Biochemist: The target is a DUF306 domain-containing protein from Apibacter.

Target sequence: MKKIISSALLILALSFAMQSCNSTKNNNSSKSQSKEIANKLKGTWTLSSIDGITANNAFKGEIPSITFDFNSHKVNGNSGCNQYNGGFSLIGNIFTPTPMMSTFMSCPEVNQENKYIELISKKSTLVLKNNNLQFVQNGKTVLVFTPSAN

Starting minibinder: SKYEREFMAAKREARALLKRLMREHRGDGEKVGYLRQYRQQFYELEKQGNPKNMKNLIKLIRLAYE

In silico complex, binder last:
Amino acid sequence: MKKIISSALLILALSFAMQSCNSTKNNNSSKSQSKEIANKLKGTWTLSSIDGITANNAFKGEIPSITFDFNSHKVNGNSGCNQYNGGFSLIGNIFTPTPMMSTFMSCPEVNQENKYIELISKKSTLVLKNNNLQFVQNGKTVLVFTPSAN
Amino acid sequence: SKYEREFMAAKREARALLKRLMREHRGDGEKVGYLRQYRQQFYELEKQGNPKNMKNLIKLIRLAYE
């Protein structure tokens, strides 16, 4: 009992501290937790900020969105002017997209569409906090979404 | 025109990029499958003649593979 705490707890504590994380030690209800995460993520999310800039300042036309479909393992949305889609996997809270496909229209408004596509096309850690969905890359929150109305 | 020359340069770049990536990923059916989708978009943009749209395709492909 004593030795397990010194060795395993230190490793788990370091992992928890580095990830600021989970105290979950030993849980085999992964399919129940996976369904809970999918239920919270499924549906459509509207961009609130990109690289710390509010979406309303970064986009003067349509505001980007992302829709998660856990039946097909696909995402789709608007990137400011164009529509995009791709596949994804979600292992724990690690979002790993496949190559994104997009339409190619010339947008009449100045916006951060290319930056949005760049960020959403990369692996991210997903964080759900206070009804916000955050995409975290290299320890930095790069995208924040709120649930879409309706 | 400058517009036409810009498009022809972007078209050559996109074609070369797709050809190179197809060769590099030969034998990886998943990666080649995505490249085939991008190649289909290249053919559609080729008909449009819009240099900005062709350049945006190049950026998207590079983001996925580079």
């Amino acid at each position: 009992m004593k030795k397990i705490i010194s060795s395993a707890l230190l490793i788990l504590a370091l992992s928890f501290a580095m990830q600021s994380c989970n105290s979950t030690k030993n849980n085999n209800s992964s399919k129940s937790q996976s369904k809970e995460i999918a239920n919270k993520l499924k549906g459509t999310w509207t961009l609130s900020s990109i690289d710390g800039i509010t979406a309303n300042n970064a986009f003067k036309g349509e505001i980007p969105s992302i829709t998660f479909d856990f039946n097909s393992h696909k995402v789709n949305g608007n990137s400011g002017c164009n529509q995009y889609n791709g596949g994804f996997s979600l292992i724990g809270n690690i979002f790993t997209p496949t190559p994104m496909m997009s339409t190619f229209m010339s947008c009449p408004e100045v916006n951060q569409e290319n930056k949005y596509i760049e960020l959403i096309s990369k692996k991210s850690t997903l964080v759900l906090k206070n009804n916000n969905l955050q995409f975290v890359q290299n320890g930095k929150t790069v995208l924040v979404f709120t649930p879409s109305a309706n | 025109s400058k517009y036409e020359r810009e498009f022809m340069a972007a078209k050559r770049e996109a074609r070369a990029l797709l050809k190179r990536l197809m060769r590099e990923h030969r034998g990886d059916g998943e990666k080649v499958g995505y490249l085939r989708q991008y190649r289909q978009q290249f053919y559609e943009l080729e008909k449009q003649g819009n240099p900005k749209n062709m350049k945006n395709l190049i950026k998207l492909i590079r983001l996925a593979y580079e």

Structural biologist: Nothing here is measured; all structures and effects on binding are computed predictions.

Biochemist: In the first trial, does valine in place of the binder's Gln37 weaken binding?

Structural biologist: Yes, predicted binding is far weaker. Gln37, on the binder's second helix, rests against target Met101, and with valine no reliable complex emerges. A short, branched side chain may reach the methionine poorly and suit the helix less well.

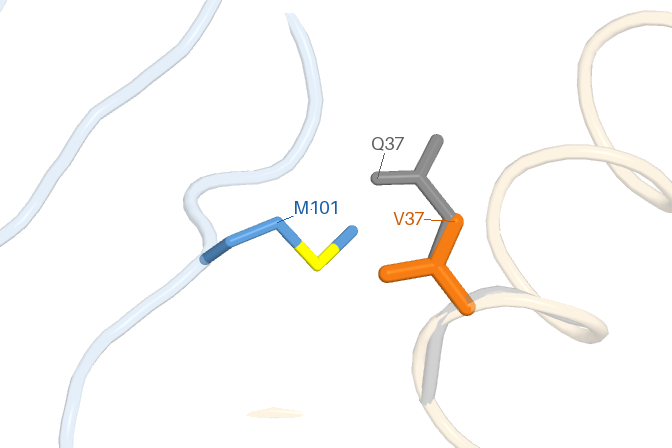
Valine in place of Gln37, overlaid on the earlier pose near target Met101, with the old side chain gray, the new one orange and the target blue. The close-ups each come from a single predicted structure, whose polar contacts are dashed; only those that persist from model to model count as bonds in the text.

Biochemist: Is the binder with methionine in place of Tyr34 better than the starting design?

Structural biologist: No, it is predicted to be much poorer. Tyr34, also on the second helix, covers target Thr98, Pro99 and Met101, and the variant cannot be placed with confidence. A flexible chain probably substitutes badly for that broad ring.

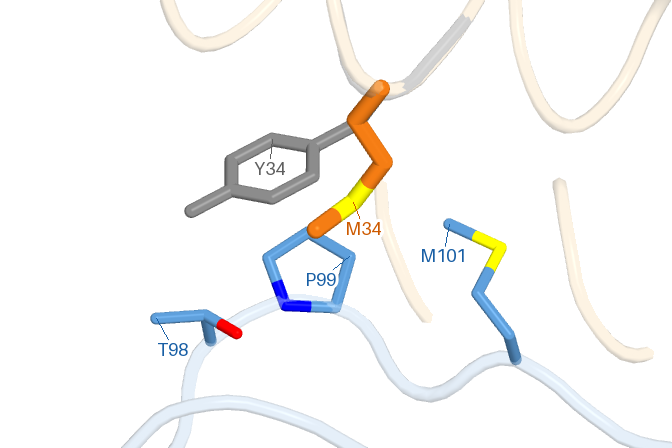
Methionine in place of Tyr34, overlaid on the earlier pose beside target Thr98, Pro99 and Met101.

Biochemist: Tyrosine in place of the binder's Gln37 would impair recognition. True?

Structural biologist: True, severely so in the prediction. The tyrosine keeps the contact with target Met101 and hydrogen-bonds to the target's Ser102 backbone, while binder Asn50 bonds to target Ser106. But binder Tyr34 and Tyr38 lose Met101, and binder Gln41 loses its own bond to Ser102. The ring seems to displace its neighbours.

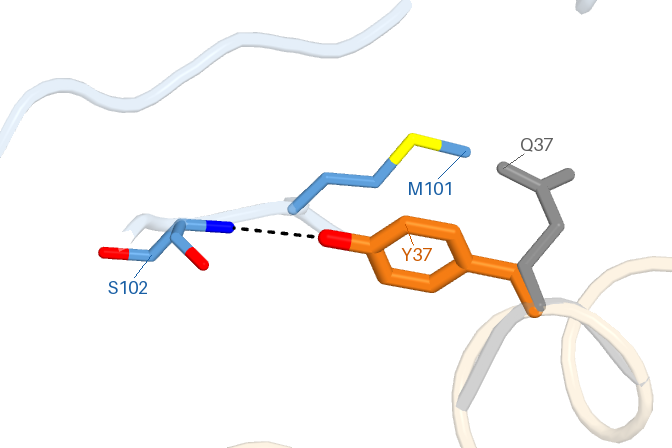
Tyrosine in place of Gln37 near target Met101 and Ser102, with the old binder overlaid on the new pose.

Biochemist: Does valine in place of Leu57 make the binder weaker?

Structural biologist: Yes, much weaker, as modelled. Either residue touches target Phe104 from the binder's third helix, but with valine, binder Leu60 loses target Met100. That modest change hardly explains so large a drop, though leucine's extra reach may matter.

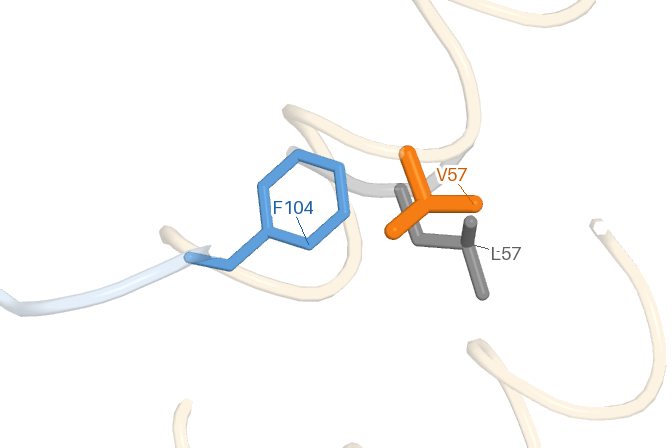
Valine in place of Leu57, beside target Phe104.

Biochemist: Does tryptophan in place of each of Tyr34, Leu60 and Leu63 give a better binder?

Structural biologist: No, a far poorer one is predicted, with no dependable binding arrangement. Besides altering the Tyr34 site, this replaces third-helix leucines: Leu60 lies against target Met100, Met101, Ser102 and Phe104, and Leu63 against the target's helical Ile117, Glu118 and Ser121. Crowding is plausible, but no single tryptophan can be blamed.

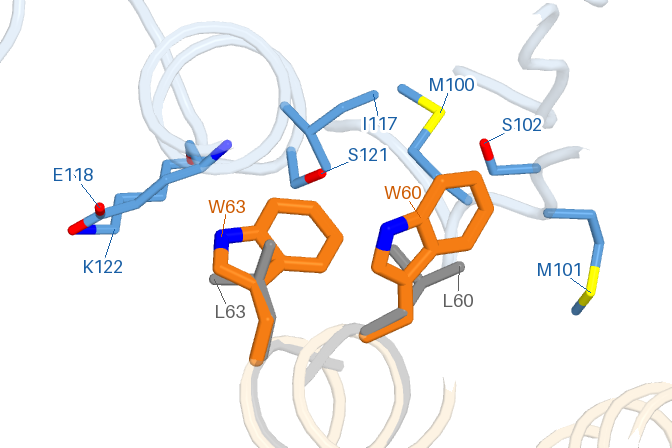
Tryptophans in place of Leu60 and Leu63, overlaid on the earlier pose near target Met100, Met101, Ile117 and Glu118.

Biochemist: Phenylalanine in place of the binder's Tyr34 would impair recognition. True?

Structural biologist: True, predicted recognition suffers, though less than in the earlier trials. The ring still meets target Thr98, Pro99 and Met101, so the contacts don't reveal why the hydroxyl matters. The starting design remains the best design so far.

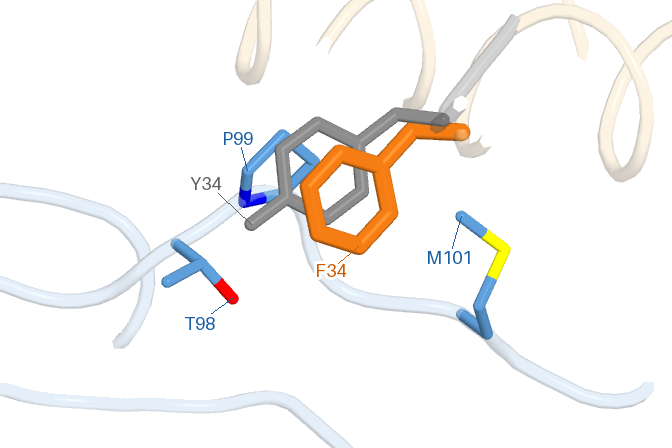
Phenylalanine in place of Tyr34, with target Thr98, Pro99 and Met101.

Biochemist: Is the binder weakened by tyrosine in place of Phe42, histidine in place of Asn53 and phenylalanine in place of Lys59?

Structural biologist: No, it is predicted to be stronger, and all three mutations carry forward. On the third helix, His53 keeps asparagine's packing and backbone hydrogen bond with target Phe104, then adds contact with target Met105 and bonds to the backbone and side chain of target Ser106. Binder Phe59 settles against target Asn114, which lysine only grazes. Position 42 has no lasting target contact either way, and binder Leu60 loses target Met100 and Met101. The gains at 53 and 59 are plausible causes, but cannot be separated.

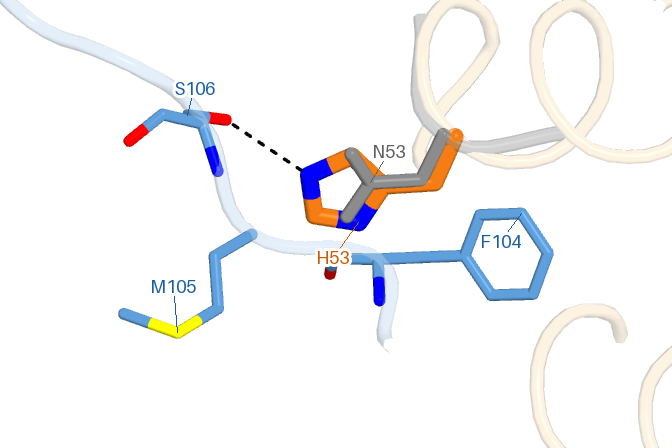
Histidine in place of Asn53, with target Phe104, Met105 and Ser106.

Biochemist: Is a binder with leucine in place of Gln41, tyrosine in place of Leu60 and aspartate in place of Ala64 better than the best design so far?

Structural biologist: No, it is computed to be much poorer, and its placement is uncertain. Beforehand, Gln41 bonds to the target's Ser102 backbone and touches its Phe104, Leu60 meets those same residues, and Ala64 sits against target Pro99. Extra bulk at 60 or a charge beside the proline could each be costly.

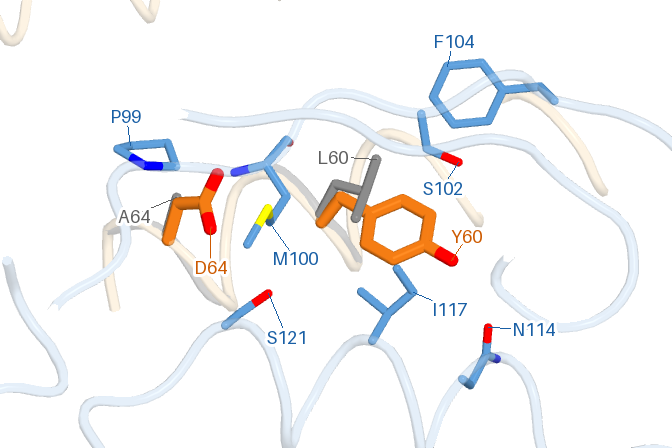
Tyrosine in place of Leu60 and aspartate in place of Ala64, overlaid on the earlier pose near target Pro99, Ser102 and Phe104.

Biochemist: Lysine in place of the binder's Leu63 would impair recognition. True?

Structural biologist: True, the predicted loss is large, and no trustworthy complex forms. Leucine lies along target Ile117, Glu118 and Ser121. Although lysine might look like a partner for the glutamate, this patch apparently prefers a nonpolar side chain.

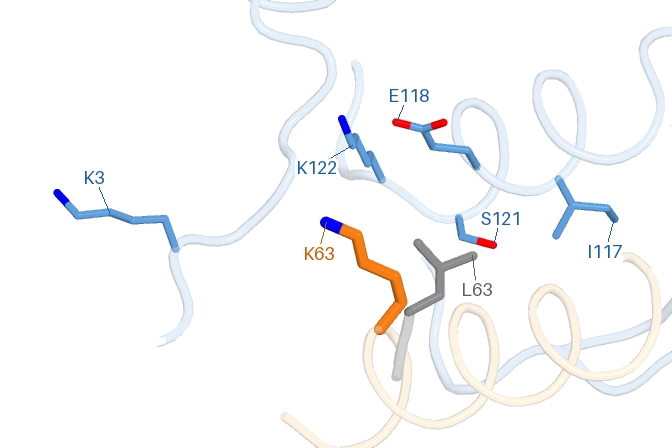
Lysine in place of Leu63, near target Ile117, Glu118, Ser121 and Lys122.

Biochemist: Do asparagine in place of Gln41 and aspartate in place of Asn50 weaken the binder?

Structural biologist: No, predicted binding strengthens, and both mutations are kept. Asn41, on the second helix, still touches target Phe104 but gives up the bond to the target's Ser102 backbone. Position 50, in a binder loop, only brushes target Ser106 before and after. These contacts leave the gain unexplained.

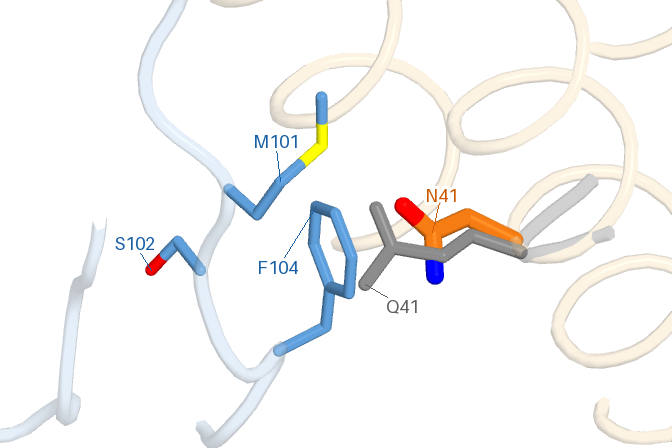
Asparagine in place of Gln41, with target Met101, Ser102 and Phe104.

Biochemist: Is the binder better with leucine in place of Gln37, isoleucine in place of Tyr38 and threonine in place of Leu63?

Structural biologist: No, far poorer by prediction, with no convincing fit. Tyr38 normally leans on target Pro99 and Met101 and hydrogen-bonds to the target's Met100 backbone, which an isoleucine side chain cannot do. The other mutations alter the residues facing Met101 and the target helix, so the cause may be shared.

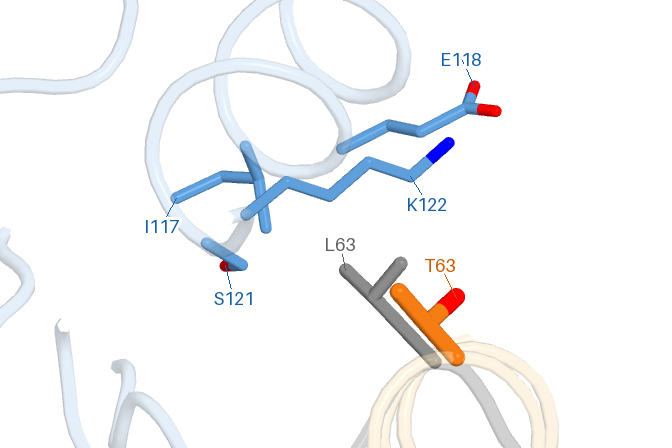
Threonine in place of Leu63, overlaid on the earlier pose near target Ile117, Glu118, Ser121 and Lys122.

Biochemist: Arginine in place of the binder's Asn56 would impair recognition. True?

Structural biologist: Not true; recognition is predicted to improve, and Arg56 joins the best design so far. From the third helix, asparagine reaches only target Phe104. Arginine keeps that contact and engages more of the target, touching Asn82, hydrogen-bonding to Ser102, Asn114 and the Thr103 backbone, and forming a salt bridge with Glu113. Its long stem and positive tip seem well suited to spanning the target's loop and helix.

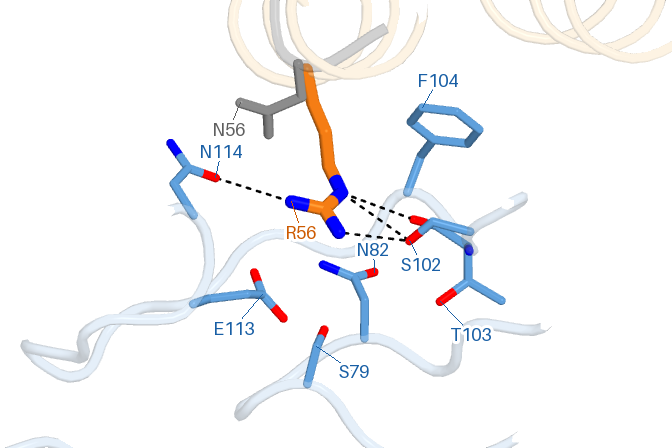
Arginine in place of Asn56, among target Asn82, Ser102, Thr103, Phe104, Glu113 and Asn114.

Biochemist: Do tyrosine in place of His53, aspartate in place of Phe59 and asparagine in place of Leu63 make the binder weaker?

Structural biologist: Yes, far weaker in the model. Tyr53 trades histidine's bonds to target Phe104 and Ser106 for one to the target's Cys107 backbone. Asp59 loses the phenylalanine's contacts with target Asn114 and Ile117. Asn63 leaves Ile117, instead bonding to the target's Glu118 backbone and touching its Lys122. Binder Arg56 gains packing with target Glu113 but loses target Asn82 and Thr103. The new polar contacts apparently cannot repay the losses.

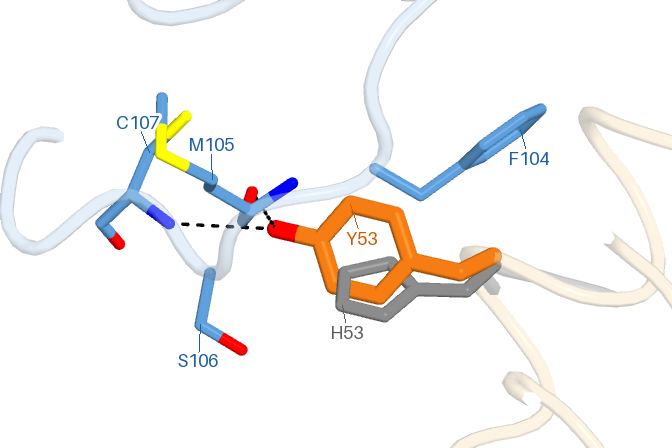
Tyrosine in place of His53 near target Phe104 through Cys107, with the old binder overlaid on the new pose.

Biochemist: Is the binder with threonine in place of Tyr38 and isoleucine in place of Phe59 an improvement?

Structural biologist: No, it is expected to bind much more poorly. Thr38 loses the tyrosine's hold on target Pro99, Met100 and Met101, while Ile59 keeps target Asn114 and swaps the target's Ile117 for its Glu118. Binder Tyr34 and Lys52 gain hydrogen bonds, but binder Tyr34, His53 and Arg56 also shed contacts. Losing either ring could be responsible.

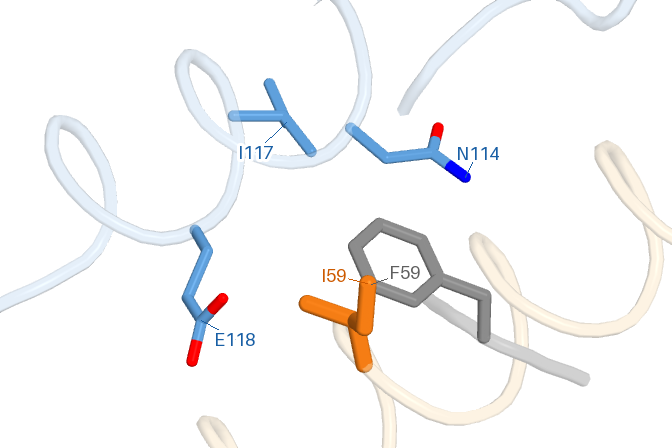
Isoleucine in place of Phe59, with target Asn114, Ile117 and Glu118.

Biochemist: Arginine in place of the binder's Lys19 would impair recognition. True?

Structural biologist: Not true; predicted recognition stays about level, and Lys19 is retained. Neither residue engages the target consistently from the first helix, and the charge is unchanged, which probably explains the indifference.

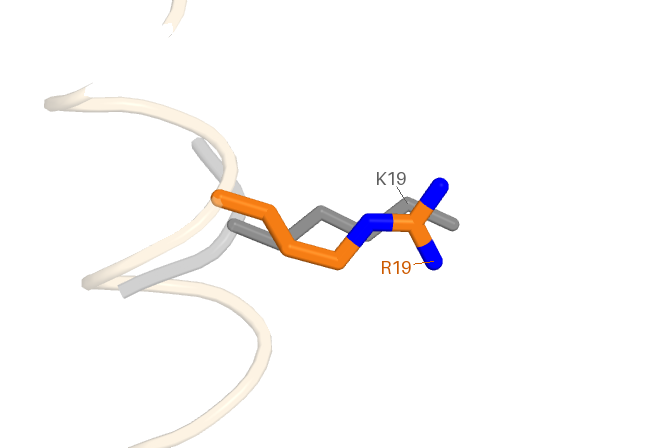
Arginine in place of Lys19, with no target residue close enough to draw.

Biochemist: Do methionine in place of Asn41 and tryptophan in place of His53 weaken the binder?

Structural biologist: Yes, greatly, according to the prediction. Met41 keeps target Phe104 and adds target Met101. Trp53 lies across target Phe104, Met105 and Ser106 but makes none of histidine's hydrogen bonds. Added nonpolar contact may not replace those bonds, though this trial isolates neither mutation.

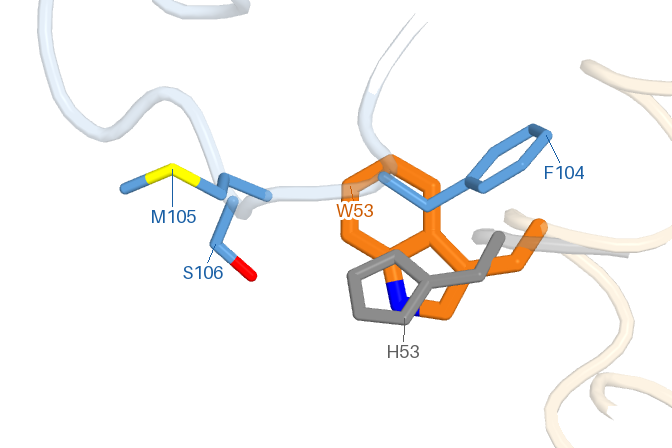
Tryptophan in place of His53, with target Phe104, Met105 and Ser106.

Biochemist: Does a binder with methionine in place of Tyr34, isoleucine in place of Asn41 and tyrosine in place of His53 beat the best design so far?

Structural biologist: No, its computed binding is far poorer. Met34 loses target Thr98, Ile41 keeps target Phe104, and Tyr53 touches target Phe104 through Ser106 without hydrogen-bonding. Binder Gln37, Tyr38 and Arg56 lose target Met101, Pro99 and Asn82, respectively. Met34 is a suspect, since it harms the starting design on its own, but the missing histidine bonds may contribute.

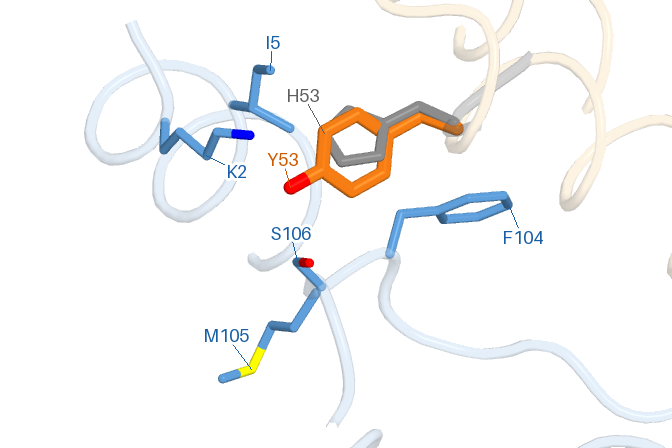
Tyrosine in place of His53 near target Phe104, Met105 and Ser106, with the old binder overlaid on the new pose.

Biochemist: In the binder, asparagine in place of His53, aspartate in place of Leu57 and glycine in place of Leu63 would impair recognition. True?

Structural biologist: True, the predicted damage is severe, leaving no credible bound arrangement. The mutations remove the histidine that bonds to target Ser106, put a charge where leucine meets target Phe104, and strip away a side chain facing target Ile117. Aspartate and glycine could also destabilize the third helix.

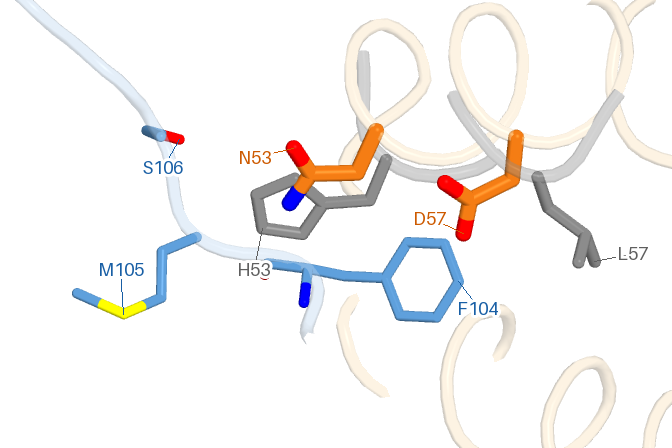
Asparagine in place of His53 and aspartate in place of Leu57, overlaid on the earlier pose near target Phe104, Met105 and Ser106.

Biochemist: Which design is best overall?

Structural biologist: The one that adds Asn41, Tyr42, Asp50, His53, Arg56 and Phe59 to the starting binder. It is predicted to bind far better than the start, with a confidently modelled interface.

Final sequence: SKYEREFMAAKREARALLKRLMREHRGDGEKVGYLRQYRQNYYELEKQGDPKHMKRLIFLIRLAYE

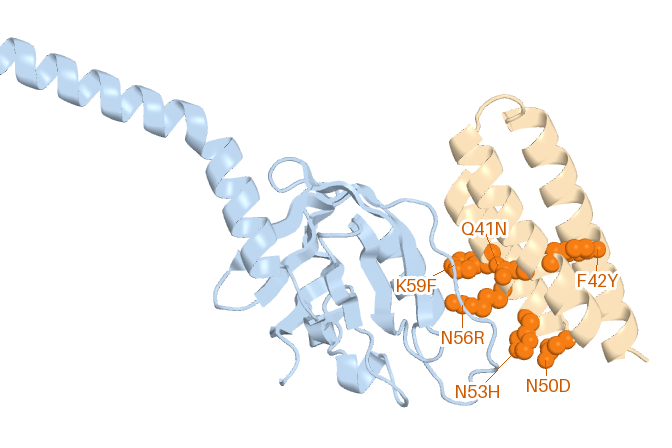
The final complex, with the target pale blue, the binder pale orange and side chains that differ from the start as orange spheres.

Biochemist: What does this target want from a binder?

Structural biologist: The predictions favor two helices gripping the target loop from Thr98 to Ser106. At one end, binder Tyr34, Gln37, Tyr38 and Ala64 cover the patch around target Pro99 and Met101, with tyrosine preferred even over phenylalanine at 34, and glutamine over valine or tyrosine at 37. Further along, binder Asn41, Leu45, Leu57 and Leu60 surround target Phe104 with mostly nonpolar surface.

They also favor well-placed polar groups: a long, positive arginine at 56 reaching target Glu113, and probably histidine at 53 bonding to the loop, although that position never changes alone. Against the target helix around Ile117, they favor nonpolar side chains, namely binder Leu63 and, less certainly, Phe59.

They argue against shortening the binder's Leu57 or putting lysine at 63. Combined mutations also warn against removing the ring at 38, enlarging 53 or 60, and placing aspartate at nonpolar contacts. In these predictions, a new hydrogen bond is a poor bargain when it costs the aromatic packing around target Met101.